Nanobody variants against a DUF1033 family protein from Jeotgalibacillus

A tryptophan on a short helical turn was the landmark of this site on the target, a DUF1033 family protein from Jeotgalibacillus. Around it lay a loop leucine, several acidic residues and a strand rich in lysine and arginine.

Target sequence: MWRIVQLKSDAEPWWFLDGWESDIVKEWTFETKKDSFTFYKELMEEQLLKYEKVRVKRGTQSAFWNADEFFFCDDCDEDLQVYHGFILFQQQMPFTKNHMTDDEKRFFDSIFTQQKEA

Starting nanobody (VHH) sequence: EVQLVESGGGLVQPGGSLRLSCAASGRTYRIRLMAWYRQAPGKGRELVAGITRSGRSIYADSVKGRFTISRDNAKNTLYLQMNSLRPEDTAVYYCAAAVISDEDFVISEDDDFDYWGQGTLVTVSS

Predicted starting complex, target first:
Amino acid sequence: MWRIVQLKSDAEPWWFLDGWESDIVKEWTFETKKDSFTFYKELMEEQLLKYEKVRVKRGTQSAFWNADEFFFCDDCDEDLQVYHGFILFQQQMPFTKNHMTDDEKRFFDSIFTQQKEA
Amino acid sequence: EVQLVESGGGLVQPGGSLRLSCAASGRTYRIRLMAWYRQAPGKGRELVAGITRSGRSIYADSVKGRFTISRDNAKNTLYLQMNSLRPEDTAVYYCAAAVISDEDFVISEDDDFDYWGQGTLVTVSS
């Protein structure tokens, strides 16, 4: 089973901070790798239109943000940067570059480099 | 820029405790995440614990229940309370800080931490 999760947090998704599962605001499930990859690509392309800043790690872990989107942290008495994070899972494990074929690496890398070619 | 200075390292017997401090100075308003790393002789640097400005944390499995990371945002100081110390905790401990990125677009396999301290030695020996 393949899953994509969207998180909303004051940190990027790849930290897996204690209790990170409570940051999940959306998730999608797929029976096949092919469907999950196609959806992930379309989802990332959609986020690239919404957000000015993006950071990607390990091919499939992404954080998107706008510099003017904050939330107030009562406990720390300050505004914190909002990050919109995305993680792709194969079963219960993050699916990352370490698990990819060369073709798969090119697929995921191309999602973000296509913006520079336009 | 940000400067990080660690203190509190030393020699302690197994089962003992130490408290490490890391004073941050400079453009500290840009810091979004701080962490402790350690490097034992002949080994690579490894994450011990990390903490966000909101106080959310992560710990390496080997230190859970024994170490506590905390942060004083007003003083820009990071702490590591180390209890029940073991010989395998012997290492140089480094403070690290990640700042808000100025770049619009980054693809990276590297560490996200932009600034590092000089390290403080902790020796746990019988």

All interfaces here were computer models, and the effects on binding were predicted from them rather than measured. Numbering runs sequentially along each chain and follows no antibody convention.

In the starting model, binder Leu33 and Phe113 lay against that tryptophan, target Trp15. CDR2 covered the region around target Leu17, while CDR3 paired its backbone with target Val54 and Val56 in the basic strand. Each variant was made from the incumbent, the best design up to that point, and compared with it. Edits were carried forward only when the variant became the new incumbent.

1. Two CDR2 edits came together, Ser54 to Leu and Arg56 to His. The serine had hydrogen-bonded to target Asp10, while the arginine had hydrogen-bonded to target Ser9, rested on Leu17 and formed a salt bridge with Asp23. Predicted affinity fell sharply. Leu54 settled against target Asp10, Phe71, Cys73 and Leu80, but His56 only grazed Leu17. The added nonpolar contact apparently could not make up for the lost polar bonds, although this variant did not separate the effects of the two edits.

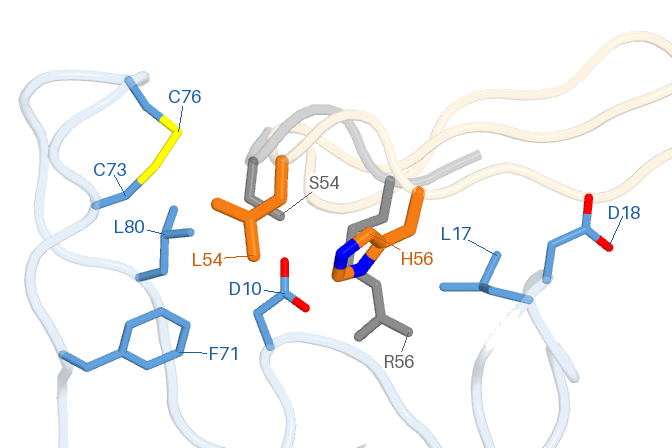
Binder Ser54 to Leu and Arg56 to His near target Asp10, Leu17, Phe71, Cys73 and Leu80, with old side chains gray, new ones orange and target residues blue. The close-ups each come from a single predicted structure, whose polar contacts are dashed; the discussion ignores those that don't recur across predictions.

2. Binder Arg56 to Ile, on its own, replaced the CDR2 side chain that reached target Ser9, Leu17 and Asp23. Computed binding went down by a wide margin. Isoleucine kept the contact with Leu17 but could supply neither the hydrogen bond nor the salt bridge, and binder Arg32 now sat close to the like-charged target Arg55. The likely lesson was that arginine's charged tip mattered here, beyond what its hydrocarbon stem contributed.

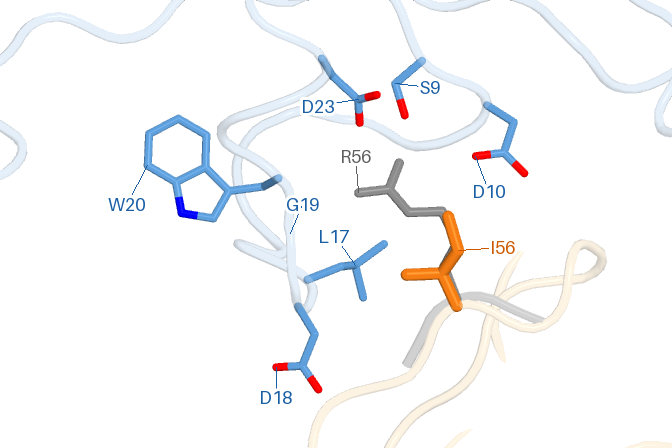
Binder Arg56 to Ile, shown with target Ser9, Asp10, Leu17 and Asp23.

3. In CDR3, Ser108 to Asp changed a residue whose backbone hydrogen-bonded to that of target Val56. Predicted binding was improved, and this variant became the incumbent. The backbone bond persisted, while binder Arg53 lost some packing against target Glu78. Those changes did not explain the gain. Target Arg55 and Lys57 flanked Val56, however, so a negative charge plausibly suited the spot, at least in this sequence background.

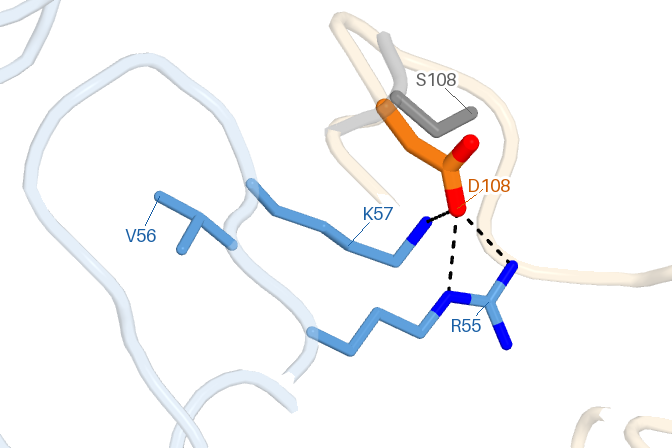
Binder Ser108 to Asp beside target Arg55, Val56 and Lys57.

4. Asp110 to Ile altered a CDR3 residue that, in the incumbent, only brushed target Arg58. Predicted binding was essentially unchanged. Ile110 made a hydrogen bond to Arg58 through its backbone, which requires no particular side chain. Since an acid and a branched hydrocarbon fared alike, the side chain here probably contributed little.

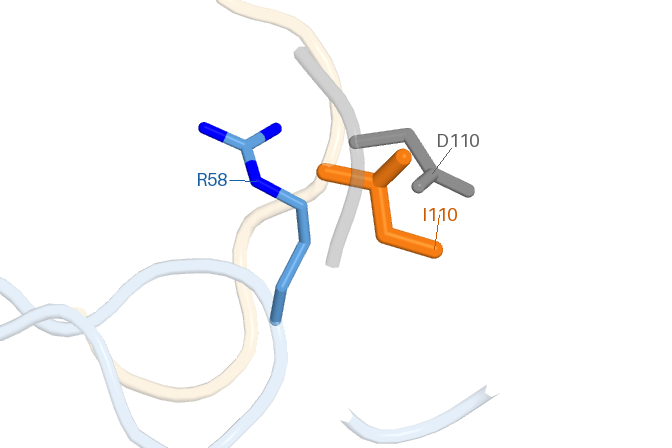
Binder Asp110 to Ile next to target Arg58.

5. Ile100 to Leu swapped one isomer for another in CDR3, where the isoleucine had made glancing contact with target Tyr83. Computed binding stayed about level. Leucine met Tyr83 just as lightly, suggesting that the fit was too loose for the position of a methyl branch to matter.

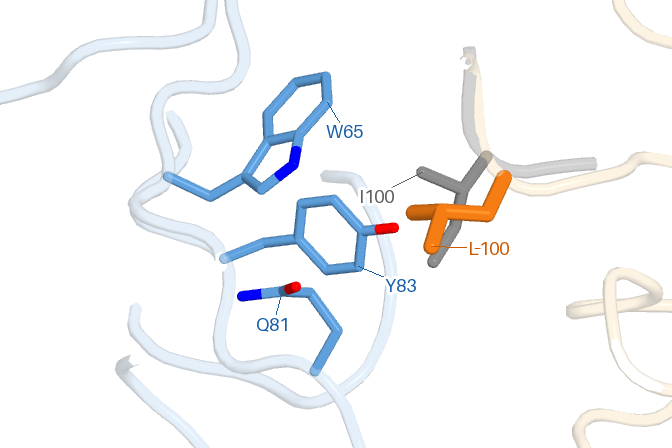
Binder Ile100 to Leu among target Trp65, Gln81 and Tyr83.

6. Asp111 to Tyr put an aromatic ring on a CDR3 residue whose backbone hydrogen-bonded to target Lys57. Predicted affinity hardly moved. Tyrosine kept that bond and gained no new partner, while binder Arg32 again came near target Arg55. A contact made through the main chain would be expected to tolerate such a change of side chain.

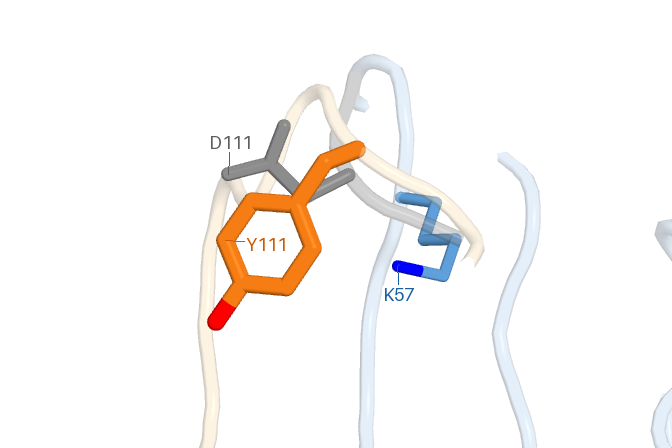
Binder Asp111 to Tyr with target Lys57.

7. Glu109 to Tyr replaced a CDR3 acid that had only skimmed target Arg58 in the incumbent. The edit was computed to be unfavorable. The tyrosine lay against target Lys97 and hydrogen-bonded to both it and the target's own Asp109, but binder Asp112 lost its packing against target Lys57. The ring may have drawn the loop away from the basic strand, or the negative charge may have been missed. Either way, new local contacts did not guarantee a better design.

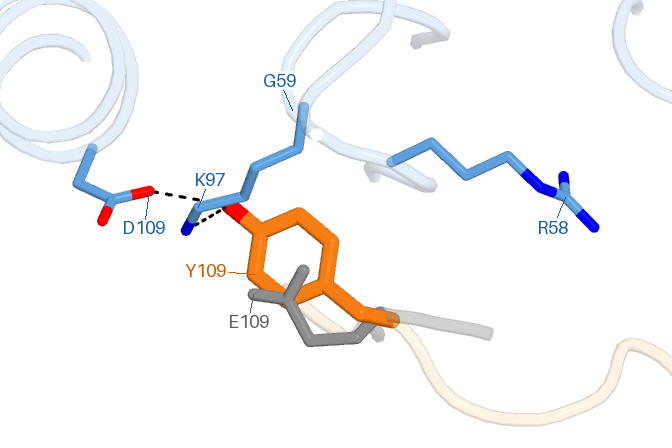
Binder Glu109 to Tyr near target Arg58, Lys97 and Asp109.

8. Arg56 to Met placed a long, flexible, neutral side chain in CDR2. In the incumbent, the arginine had formed salt bridges with target Asp10 and Asp23, hydrogen-bonded to Ser9 and leaned on Leu17. Predicted binding was reduced. Methionine retained only the Leu17 contact, although binder Arg53 regained its packing against target Glu78. Together with the histidine and isoleucine variants, this implied that the acidic patch called for both reach and a dependable positive charge.

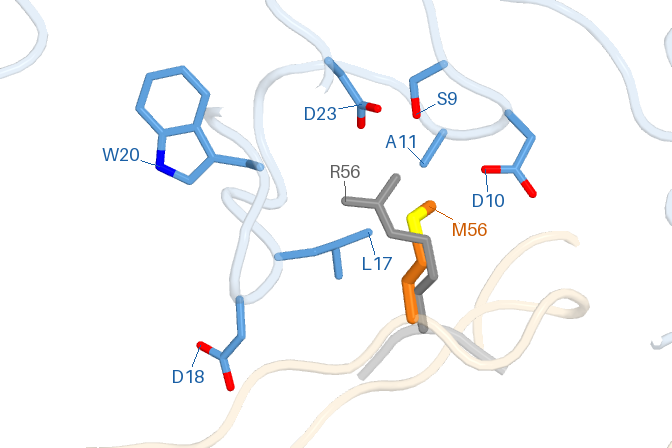
Binder Arg56 to Met, shown with target Ser9, Asp10, Leu17 and Asp23.

9. Arg32 to Asn in CDR1 was combined with Ser57 to Thr in CDR2. The arginine had lightly contacted target Tyr83, and the serine had shared a backbone hydrogen bond with target Asp18. Predicted affinity rose, and both edits joined Asp108 in the incumbent. Asn32 made faint contact with target Asp10, Ala11, Glu12 and Tyr83, Thr57 kept the backbone bond, and the backbone of binder Asp102 gained a hydrogen bond to target Lys53. Removing an arginine that sometimes approached target Arg55 may have eased repulsion, and threonine may have steadied an extended backbone. Neither edit was tested alone, so the credit belonged to the pair.

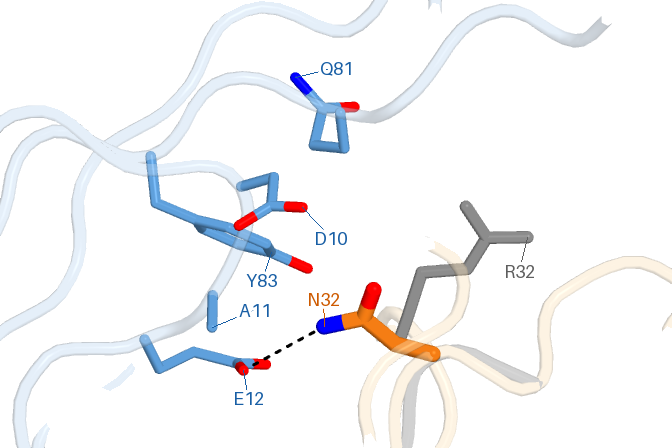
Binder Arg32 to Asn near target Asp10, Ala11, Glu12 and Tyr83.

10. Leu33 to Tyr in CDR1 came with Tyr59 to Arg in CDR2. The leucine had rested on target Trp15, and the tyrosine had just reached target Asp18. The pair was computed to be roughly neutral. Tyr33 spanned target Trp15 and Leu17, whereas Arg59 stayed at the fringe of Asp18 without forming a salt bridge. Either the wider ring and the added charge each did little, or their effects cancelled.

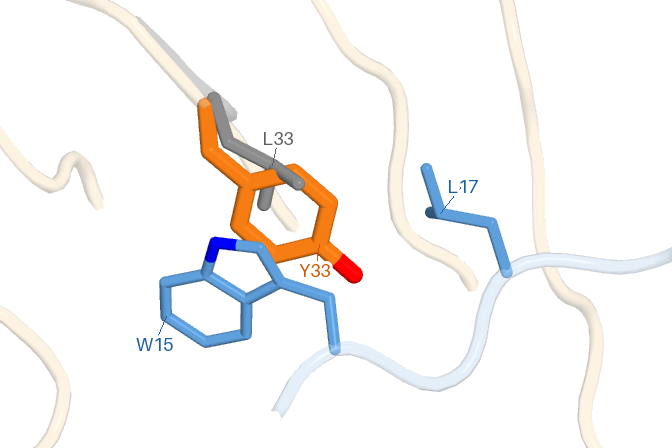
Binder Leu33 to Tyr beside target Trp15 and Leu17.

11. Phe113 to Ala removed a CDR3 ring that had lain against target Trp15. The edit was predicted to boost binding and was carried into the incumbent. Alanine scarcely reached Trp15, but neighboring binder Asp112 now rested against target Trp14. Elsewhere, binder Asn73 lost a hydrogen bond to target Glu78. One possible reading was that the bulky ring had kept the loop from settling against the two tryptophans, though the contacts gave only a partial explanation.

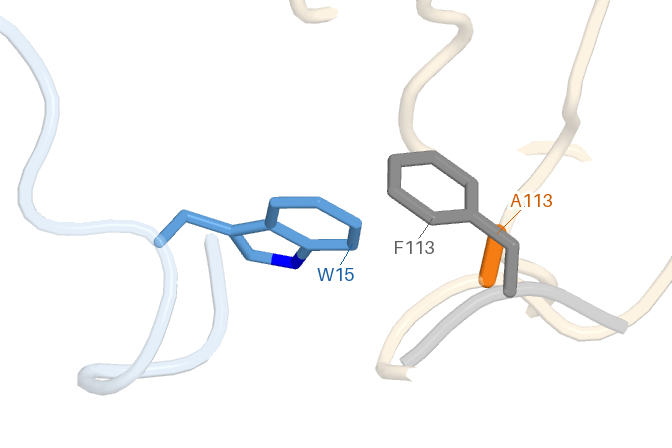
Binder Phe113 to Ala next to target Trp15.

12. Asp111 to Ser shortened and neutralized the CDR3 residue whose backbone bonded to target Lys57. Computed binding was about the same. Serine preserved the bond, as tyrosine had, supporting the inference that this position worked through its main chain.

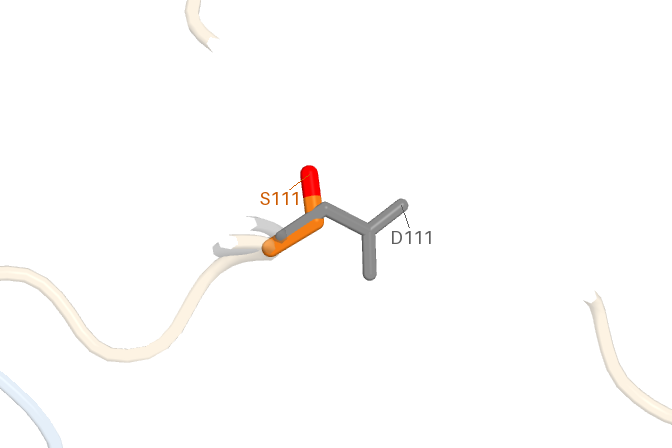
Binder Asp111 to Ser, with no target residue close enough to be drawn.

13. Asn32 to Ser changed a CDR1 residue that, in the current incumbent, hydrogen-bonded to the backbone of target Asp10. Predicted affinity held steady. Serine lost that bond and only brushed target Glu12, so the asparagine's hydrogen bond seemed to be worth little. Polar bonds near solvent often bring small net gains because water competes for the same groups.

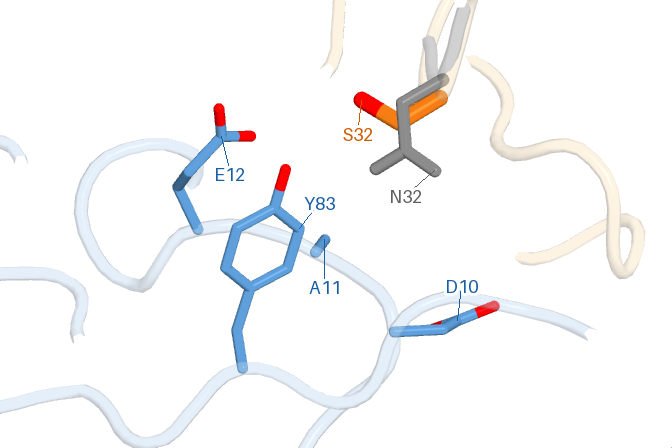
Binder Asn32 to Ser with target Asp10, Ala11, Glu12 and Tyr83.

14. Val106 to Ile and Asp108 to Ser were made together in CDR3. The valine had paired its backbone with target Val54 and Val56 and leaned on Arg55. The aspartate, besides its backbone bond to Val56, by now formed salt bridges with target Arg55 and Lys57. Predicted binding showed no clear change, so the incumbent kept Val106 and Asp108. Ile106 reproduced the valine's contacts, and Ser108 kept the backbone bond and lay against Lys57 without the salt bridges. Binder Asp112 gained a salt bridge to Lys57, so a nearby acid may have covered for the lost charge. A contribution from the isoleucine could not be excluded.

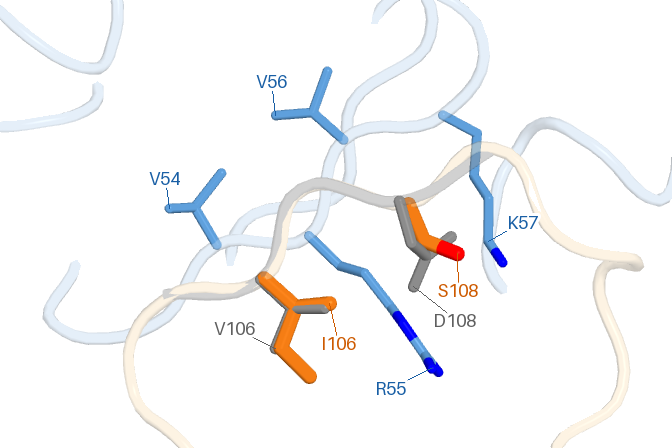
Binder Val106 to Ile and Asp108 to Ser along target Val54, Arg55, Val56 and Lys57.

15. Asn32 to Phe put a large hydrophobic ring in place of the CDR1 amide that bonded to the backbone of target Asp10. Computed binding went neither clearly up nor down. The ring nestled against target Ala11, Glu12, Trp15 and Tyr83, and that packing may have been offset by the cost of covering polar groups. With asparagine, serine and phenylalanine all faring alike, the position appeared to accept neutral side chains of very different sizes.

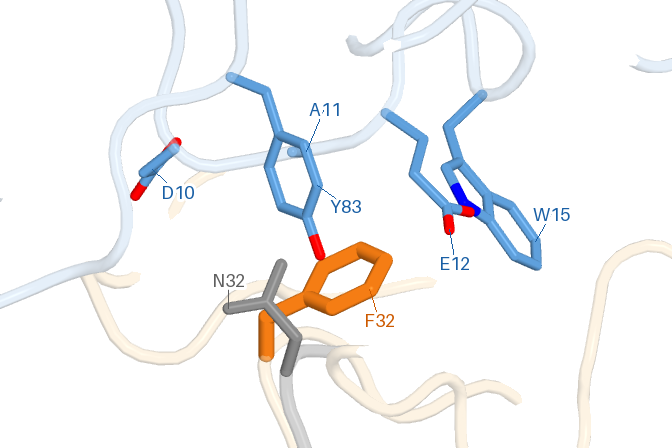
Binder Asn32 to Phe among target Ala11, Glu12, Trp15 and Tyr83.

16. Asp112 to Ser trimmed a CDR3 residue that had contacted target Trp14, Trp15 and Lys57 and formed a salt bridge with Arg58. Predicted binding was effectively unchanged. Serine kept only a slight touch on Lys57, so the contacts did not account for the result. Other acids in the loop may have been enough to complement the basic strand.

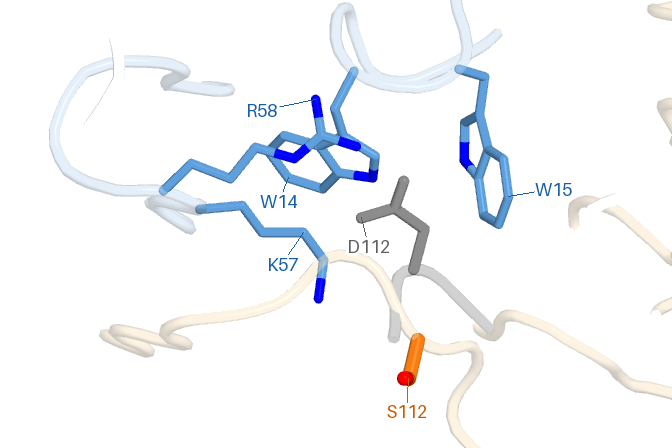
Binder Asp112 to Ser near target Trp14, Trp15, Lys57 and Arg58.

The best design overall was variant 11, which carried Arg32 to Asn, Ser57 to Thr, Ser108 to Asp and Phe113 to Ala. Its predicted binding was greatly improved over the start, and its interface was modelled with confidence.

Final sequence: EVQLVESGGGLVQPGGSLRLSCAASGRTYRINLMAWYRQAPGKGRELVAGITRSGRTIYADSVKGRFTISRDNAKNTLYLQMNSLRPEDTAVYYCAAAVISDEDFVIDEDDDADYWGQGTLVTVSS

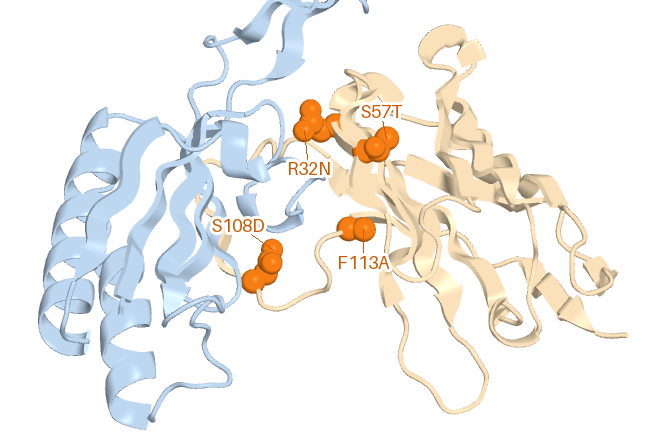
The whole final complex, with the target pale blue, the binder pale orange and the side chains that differ from the start as orange spheres.

In CDR2, the predictions favored arginine at binder position 56, where it lay across target Leu17 and reached Ser9, Asp10 and Asp23. Around it, binder Thr52 and Ile58 covered Leu17, Arg53 paired with target Glu78, and Ser54 hydrogen-bonded to Asp10, though none of these four was tested alone. In CDR1, a neutral residue at position 32 was favored in combination with CDR2 Thr57, while Leu33 provided hydrophobic contact with target Trp15.

In CDR3, the favored design paired the backbone of binder residues 104, 106 and 108 with target Val54 and Val56, and set the hydrophobic Phe105 and Ile107 against target Phe112. The predictions favored an acidic loop beside the basic strand, including aspartate at 108, although several individual acids were replaceable. They also preferred a small alanine at binder position 113, and were indifferent to the changes tried at 100, 110, 111 and 112. The choices they argued against were tyrosine at binder position 109, phenylalanine at 113 and, most strongly, giving up the long, positively charged side chain at 56.